Mutating a nanobody against a NifB/NifX family protein

A tryptophan, set in a helix and followed one turn later by an arginine, is the most distinctive residue of this site. The target is a NifB/NifX family molybdenum-iron cluster-binding protein, possibly a single domain of it, and the binder is a nanobody (VHH). No lab measurement is involved: the structures and the effect of every mutation are computed predictions.

Target sequence: MALRVMKIALPETGGIVSGPGEAEMVRIYETEPSISIIEQYENPALTAPSARGIWMLRSALDRGASTIIVSGIGSHAFEFLEGKGDLYIAAGMGIEEAVENFKSGKLPKLDHPNHQSDHSHNNEQ

Starting nanobody: QVQLQESGGGLVQPGGSLRLSCAASGLTVSFYDMSWYRQAPGKERELVATTLSGIDYIQYADSVKGRFTISRDNAKNTVSLQMNSLKPEDTAVYYCNLFTVRGSRPYNYWGQGTQVTVSS

Modelled complex:
């Protein structure tokens, strides 16, 4: 396996993995030498008038994190990330469980959207 | 001073076309996501189209896909919306919106709106 720095972004609210357009915070993990948190920040999606999930994803990509662990993702955000990163689903999981399951290869990789965004691009406060 | 000025609205028959333009001053549009929203009487404002800054990505509302085309011209500091095959349901005030986040601060600007009326 080629050595490379892999950064993981995980949107969360209150310690639970959340949707990228809804989460209050984003955490960035680094995988080497072991998985550890390297940053957490307020989710910019909460200030955006539209494309909220995409704003979370942009914030992660800007930080070099192209592996994303979410509770779910809408079609627009999924389309945006195509070819730029990988998505894993940790619906309903706490952060520690999600990171452990990712590390052990137990999180399913998402190949298509799972319907959380039907109204996520509508104007929301 | 930031200003956004929409133009190009008007009255058109069903099946007709209009081209909306939004000219920005006091900022550089290449740093902003640029969007068109619309609001019909008695309805909530809805996203029509958006073009993201720095990334080749465009999003359309399902109701306008294939009929409307958003484009930006960074040299002219404008965003435009070409509206073809117009329907009475497209009647609304159309608003230009520019948005970005720098650091932790959002910058969100709206134009005054331009009326589009599709009526026989």
């Amino acid at each position: 396996m080629a050595l490379r720095v892999m950064k993981i972004a995980l949107p969360e609210t209150g310690g639970i993995v959340s949707g990228p357009g809804e989460a209050e915070m984003v955490r960035i993990y680094e995988t080497e030498p072991s998985i550890s948190i390297i940053e957490q920040y307020e989710n910019p999606a909460l200030t955006a008038p539209s494309a909220r999930g995409i704003w979370m994803l942009r914030s992660a990509l800007d930080r070099g994190a192209s592996t994303i662990i979410v509770s779910g993702i809408g079609s627009h955000a999924f389309e945006f990330l195509e070819g730029k990163g990988d998505l894993y689903i940790a619906a309903g999981m706490g952060i520690e469980e999600a990171v452990e399951n990712f590390k052990s290869g137990k999180l399913p990789k998402l190949d298509h959207p799972n319907h959380q965004s039907d109204h996520s691009h509508n104007n929301e406060q | 001073q930031v200003q956004l000025q929409e133009s190009g609205g008007g009255l058109v028959q069903p099946g007709g076309s209009l081209r909306l333009s939004c000219a920005a001053s006091g900022l550089t549009v290449s740093f902003y996501d640029m969007s068109w929203y619309r609001q019909a009487p008695g309805k909530e404002r809805e996203l029509v189209a958006t073009t993201l800054s720095g990334i080749d990505y465009i999003q359309y509302a399902d109701s306008v896909k294939g009929r409307f085309t958003i484009s930006r011209d960074n040299a002219k500091n404008t965003v435009s919306l070409q509206m073809n095959s117009l329907k009475p349901e497209d009647t609304a005030v159309y608003y230009c919106n520019l948005f970005t986040v720098r650091g932790s601060r959002p910058y969100n600007y709206w134009g005054q709106g331009t009326q589009v009326t599709v009526s026989s």

Numbering runs sequentially along each chain and follows no antibody scheme. At the start, the binder's D33 in CDR1 hydrogen-bonds to that tryptophan, W55, and forms a salt bridge with the arginine, R58. CDR2 lies against target I54, R58, H76 and F80, while CDR3 covers W55 and the target's stretch from T47 to P49. Each variant is compared with the parent sequence, meaning the highest-ranked design up to that point.

1. Q: What does L52→A do in CDR2? A: It leaves the ranking about level. The binder's leucine rests against target I54 and R58, whereas alanine only grazes R58. Binder I55 picks up a contact with R58, and binder Q59 loses its contact with H76. The neighbor may be making up for the smaller side chain, so leucine's bulk seems dispensable in this pose. The parent sequence keeps L52.

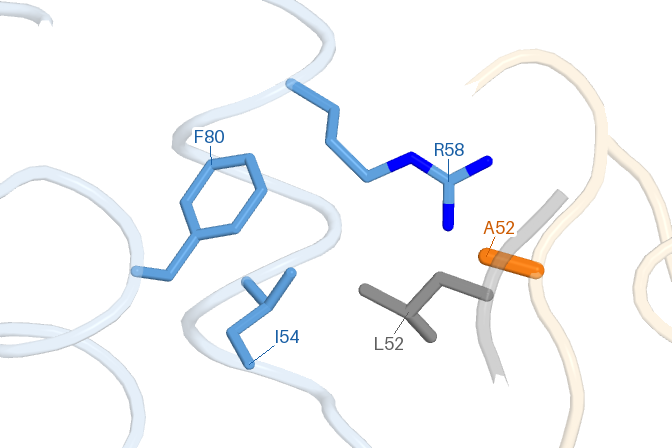
L52→A beside target I54, R58 and F80, with the old side chain in gray, the new one in orange and the target's residues in blue. These views use one predicted model apiece and draw its polar contacts as dashes; the text follows the consensus of the predictions, so the two can differ.

2. Q: How does Y57→E/P106→I/N108→H fare? A: It ranks far lower. In the parent sequence, Y57 of CDR2 leans on target I54, while in CDR3 P106 sits against target T47 and N108 brushes P49. The variant cannot be placed on the target with confidence, so its contacts are unknown. A carboxylate would be a poor partner for isoleucine, but with three simultaneous mutations the loss cannot be assigned to any one. None is kept.

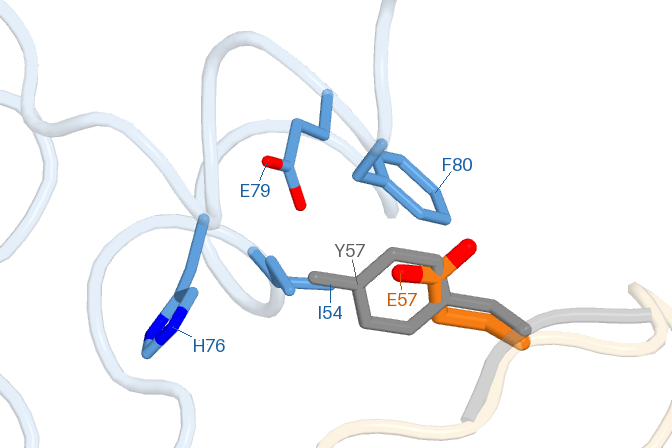
Y57→E, with the variant laid onto the earlier design's pose, near target I54, H76, E79 and F80.

3. Q: What happens with P106→K in CDR3? A: The predicted loss is large. The binder's proline lies against target T47, and with lysine there the complex has no reliable arrangement. Proline restricts the backbone and offers a compact nonpolar surface, whereas lysine is long, flexible and charged. Either difference could unsettle the loop. P106 stays.

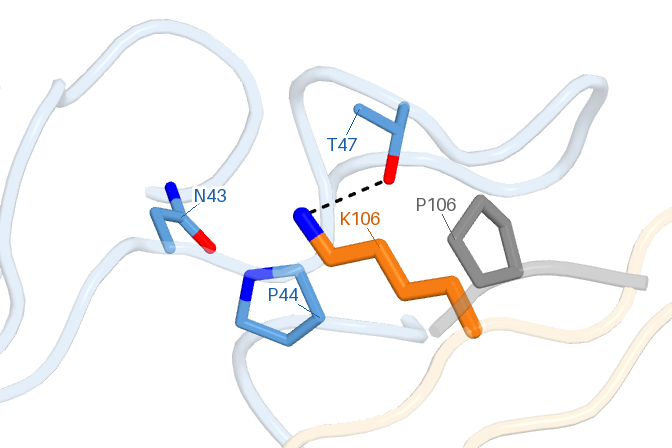
P106→K with target N43, P44 and T47.

4. Q: And N97→T, at the base of CDR3? A: The calculation strongly disfavors it. The binder's asparagine makes only a glancing contact with target P49, yet the threonine variant yields no dependable docking. So light a contact does not explain the result. Threonine branches close to the backbone and hydrogen-bonds differently, which might disturb the footing of the loop. N97 is retained.

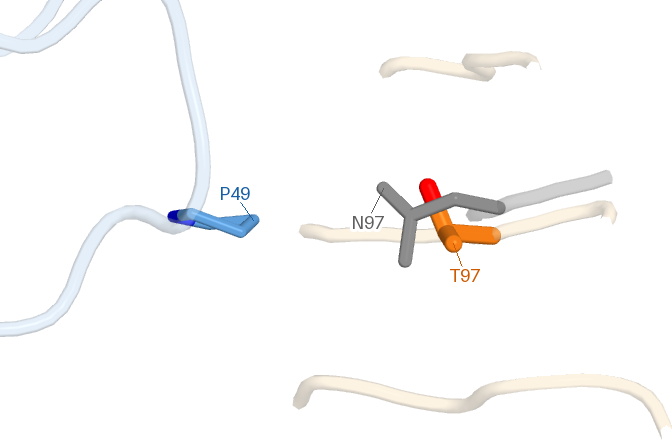
N97→T next to target P49.

5. Q: What is the effect of P106→I alone? A: It ranks lower. Isoleucine is nonpolar and could in principle replace the proline's contact with target T47, but the variant's placement is uncertain. This mutation therefore carries a cost by itself, though a smaller one than the triple mutation of variant 2. Nonpolar character alone seems insufficient here, and the mutation is dropped.

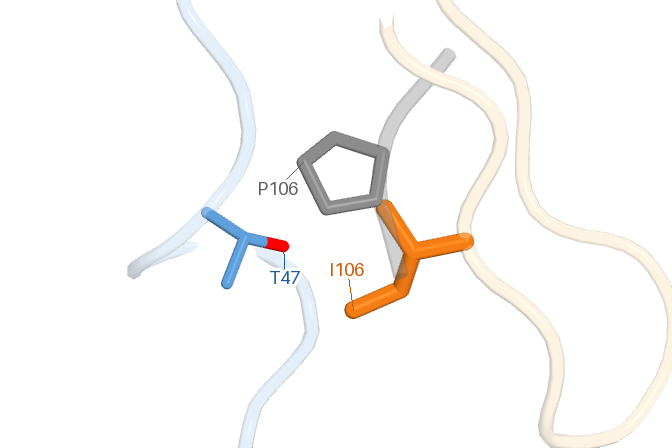
P106→I beside target T47.

6. Q: How does P106→V compare with the parent sequence? A: It too is a predicted loss. Valine is closer to proline in size, yet again no trustworthy pose emerges to show whether it reaches target T47. The two nonpolar replacements cost less than lysine, but neither matches proline. That suggests the ring's hold on the CDR3 backbone matters. The parent sequence is unchanged.

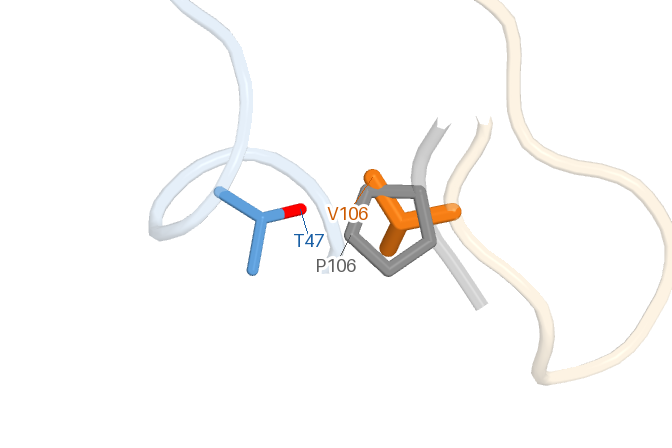
P106→V beside target T47.

7. Q: What comes of F31→L in CDR1? A: It ranks higher. Neither the phenylalanine nor the leucine keeps a consistent contact with the target, so the contacts do not account for the gain. A smaller, nonaromatic side chain may let CDR1 settle more easily, though that is conjecture. L31 becomes part of the parent sequence.

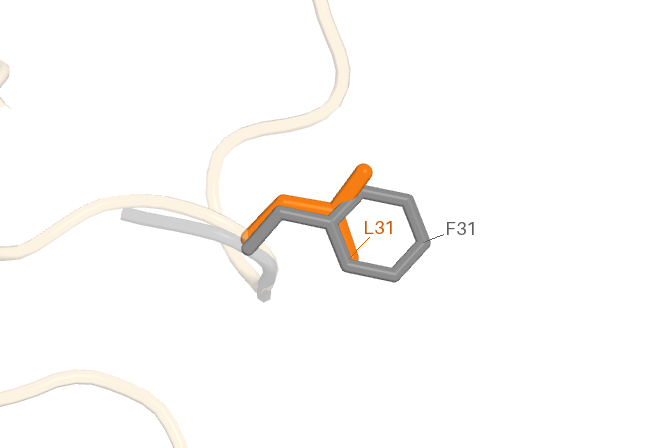
F31→L, with no target residue close enough to be drawn.

8. Q: What does F99→R/T100→S/P106→R do to CDR3? A: It brings a large predicted loss. The binder's F99 normally spreads across target T47, A48, P49 and W55, with T100 just reaching W55 and P106 against T47. The variant has no well-defined position on the target. Putting charged side chains against this largely nonpolar patch is a plausible cause, but the mutations' separate shares are unknown. All are discarded.

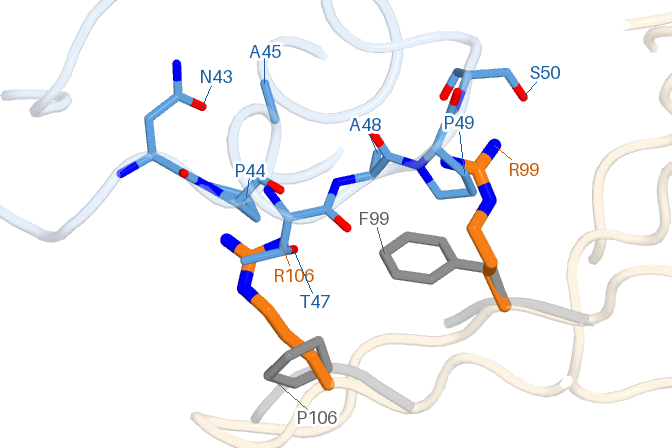
F99→R and P106→R, with the variant laid onto the earlier design's pose, among target N43, P44, A45, T47, A48, P49 and S50.

9. Q: What about T100→S by itself? A: The calculation disfavors it. Both threonine and serine skim target W55, and the visible difference lies elsewhere, as binder L52 loses its contact with R58. Serine lacks threonine's methyl group and allows the backbone more freedom, so a looser CDR3 may be shifting the fit. T100 remains.

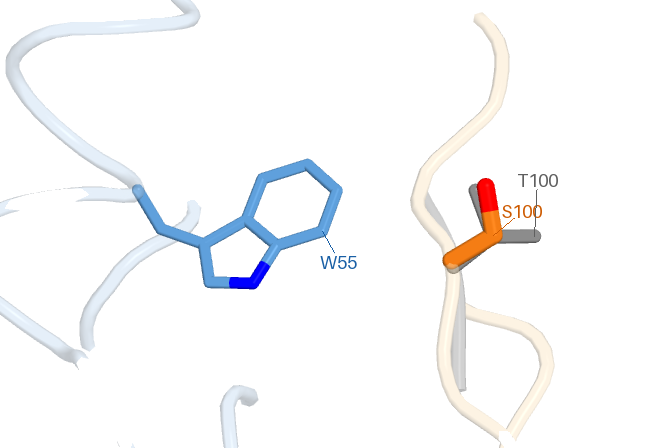
T100→S next to target W55.

10. Q: How does D33→E in CDR1 turn out? A: It ranks far higher. The binder's aspartate hydrogen-bonds to target W55, lies against it and makes a salt bridge with R58. Glutamate, one methylene longer, keeps both interactions with W55 but gives up the salt bridge. It instead lies along target P49 and S50 and hydrogen-bonds to both the side chain and the backbone of S50.

The pose shifts as well. Binder L31 now meets W55 and R58, framework L47 moves from target S50 to P49, and framework Y37 loses its hydrogen bonds to S50 and the P49 backbone. The extra reach probably lets one carboxylate tie the target's loop and tryptophan together, which seems to outweigh the bonds given up. E33 is carried forward.

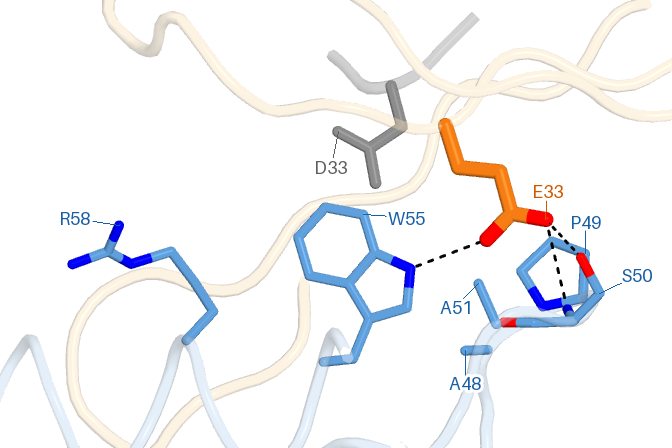
D33→E with target A48, P49, S50, A51, W55 and R58.

11. Q: What follows from T50→E in the binder's CDR2? A: It ranks far lower. The threonine only lightly contacts target P49 and S50, and the glutamate variant cannot be docked with any certainty. Binder E33 already occupies that part of the target, so a second carboxylate might crowd or repel it. The parent sequence keeps T50.

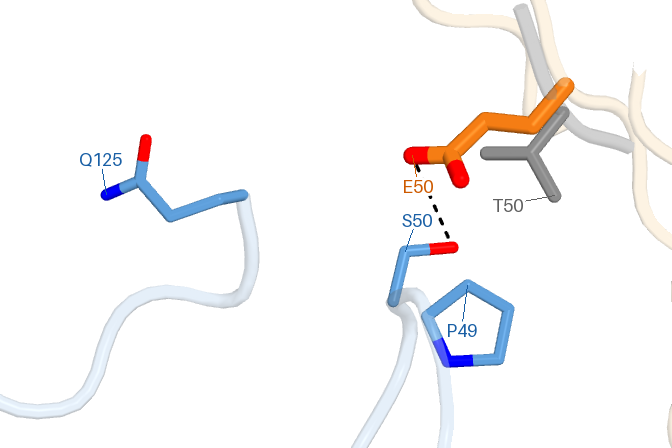
T50→E near target P49, S50 and Q125.

12. Q: What is the result of I55→N in CDR2? A: It is heavily disfavored by the calculation. The binder's isoleucine presses against target F80, a natural match of aliphatic side chain and aromatic ring. With asparagine, the prediction settles on no clear pose. A polar amide would give up water without finding a good hydrogen-bond partner on that ring, which may explain the loss. The mutation is not kept.

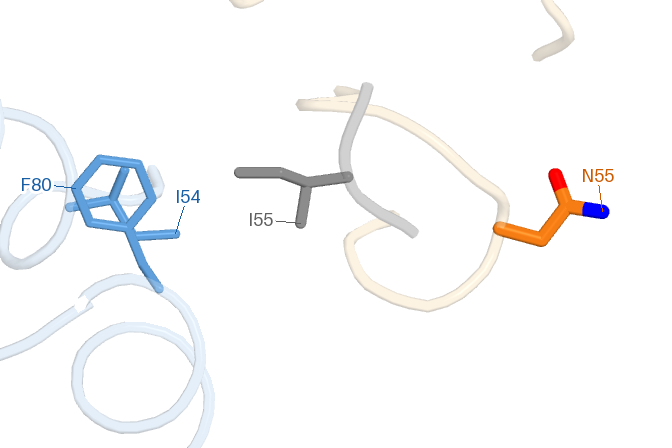
I55→N, with the variant laid onto the earlier design's pose, near target I54 and F80.

13. Q: Where does Y57→L in CDR2 rank? A: About even with the parent sequence. In the shifted pose, the binder's tyrosine lies against target S50, A51 and H76 and hydrogen-bonds to S50 and the backbone of A51. Leucine retains only the H76 contact. Those hydrogen bonds apparently add little net benefit, perhaps because water can satisfy the same groups. With no gain, Y57 stays.

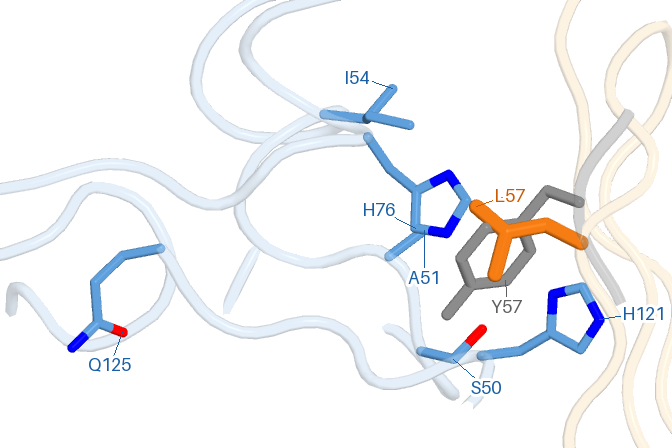
Y57→L with target S50, A51, I54, H76, H121 and Q125.

14. Q: What does P106→R do on the current parent sequence? A: It gives a large predicted loss. The binder's proline now rests against target P44 rather than T47, and the arginine variant's position on the target is unresolved. As with lysine, a long charged side chain replaces a rigid ring. Proline is preferred both before and after the pose shift, which fits a role in shaping CDR3, and it is retained.

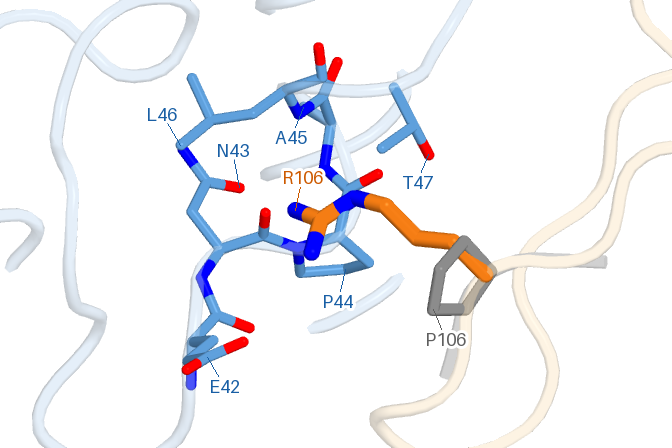
P106→R, with the variant laid onto the earlier design's pose, near target E42, N43, P44, A45, L46 and T47.

15. Q: How is E33→Y/F99→L/G103→A received by the calculation? A: It ranks far lower. In the parent sequence, E33 hydrogen-bonds to target S50 and W55, F99 covers T47 through P49 along with W55, and the backbone of G103 hydrogen-bonds to D62. No credible pose is found for the variant. Tyrosine lacks the carboxylate, leucine offers less surface, and alanine may strain a turn that glycine permits. Any of these could be responsible, and none is adopted.

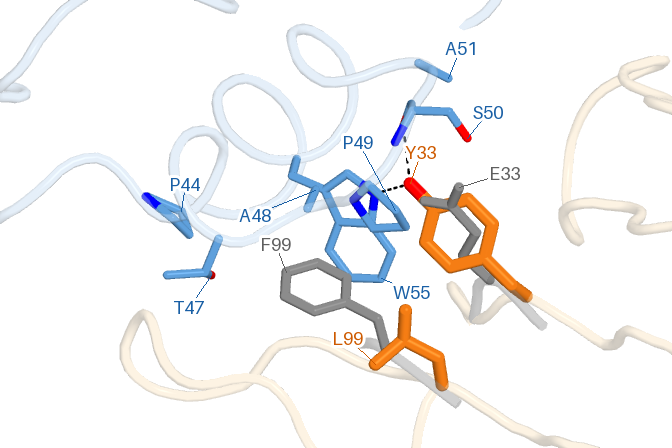
E33→Y and F99→L with target P44, T47, A48, P49, S50, A51 and W55.

16. Q: What happens with S30→T/G54→E/I55→L, in CDR1 and CDR2? A: The result is a predicted gain. Binder positions 30 and 54 have no lasting contact with the target before or after. Leucine at 55 keeps the contact with target F80, consistent with a preference for a nonpolar side chain there. New contacts appear in CDR3, where V101 meets target R58 and the backbone of S104 hydrogen-bonds to D62. The benefit may be indirect, and no single mutation can take the credit. All three are carried forward.

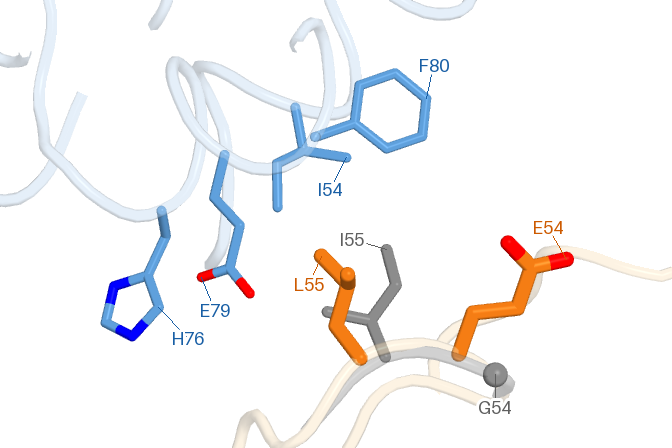
I55→L and G54→E with target I54, H76, E79 and F80.

Variant 16 is the best design overall and ranks far higher than the start, with a confidently predicted interface. It carries S30→T/F31→L/D33→E/G54→E/I55→L.

Final nanobody: QVQLQESGGGLVQPGGSLRLSCAASGLTVTLYEMSWYRQAPGKERELVATTLSELDYIQYADSVKGRFTISRDNAKNTVSLQMNSLKPEDTAVYYCNLFTVRGSRPYNYWGQGTQVTVSS

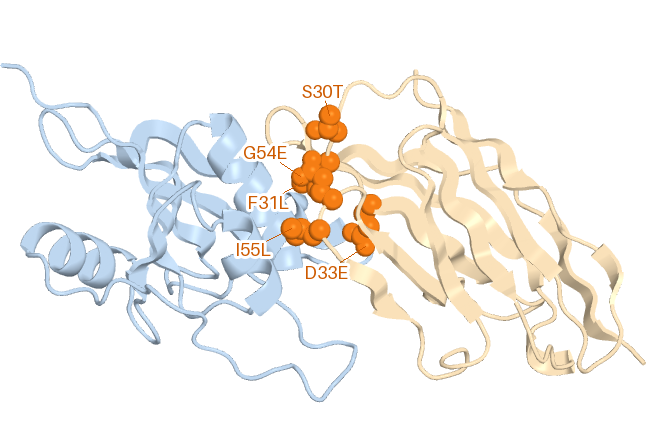
The whole final complex, with the target in pale blue, the binder in pale orange and the side chains that differ from the start as orange spheres.

Q: What does this target want from a binder? A: The predictions favor a binder that surrounds target W55 and grips the neighboring P49 and S50. The clearest preference is for glutamate over aspartate at binder position 33, where it hydrogen-bonds to both S50 and W55. Binder L31, L52, F99, T100 and V101 enclose the tryptophan with mostly nonpolar surface, although F99 and V101 are never tested alone. Target F80 is best met by an aliphatic side chain, isoleucine or leucine, at binder position 55. In CDR3, the calculation prefers asparagine at 97, threonine at 100 and proline at 106, while G103 and S104 supply hydrogen bonds in the region of target S59, D62 and R63. Binder positions 52 and 57 look more forgiving, accepting alanine and leucine respectively in the poses tested.

The predictions argue against replacing the binder's P106, above all with lysine or arginine. They also disfavor a polar amide facing target F80 and a second carboxylate at binder position 50. Even conservative mutations at lightly contacting CDR3 positions can bring a predicted loss.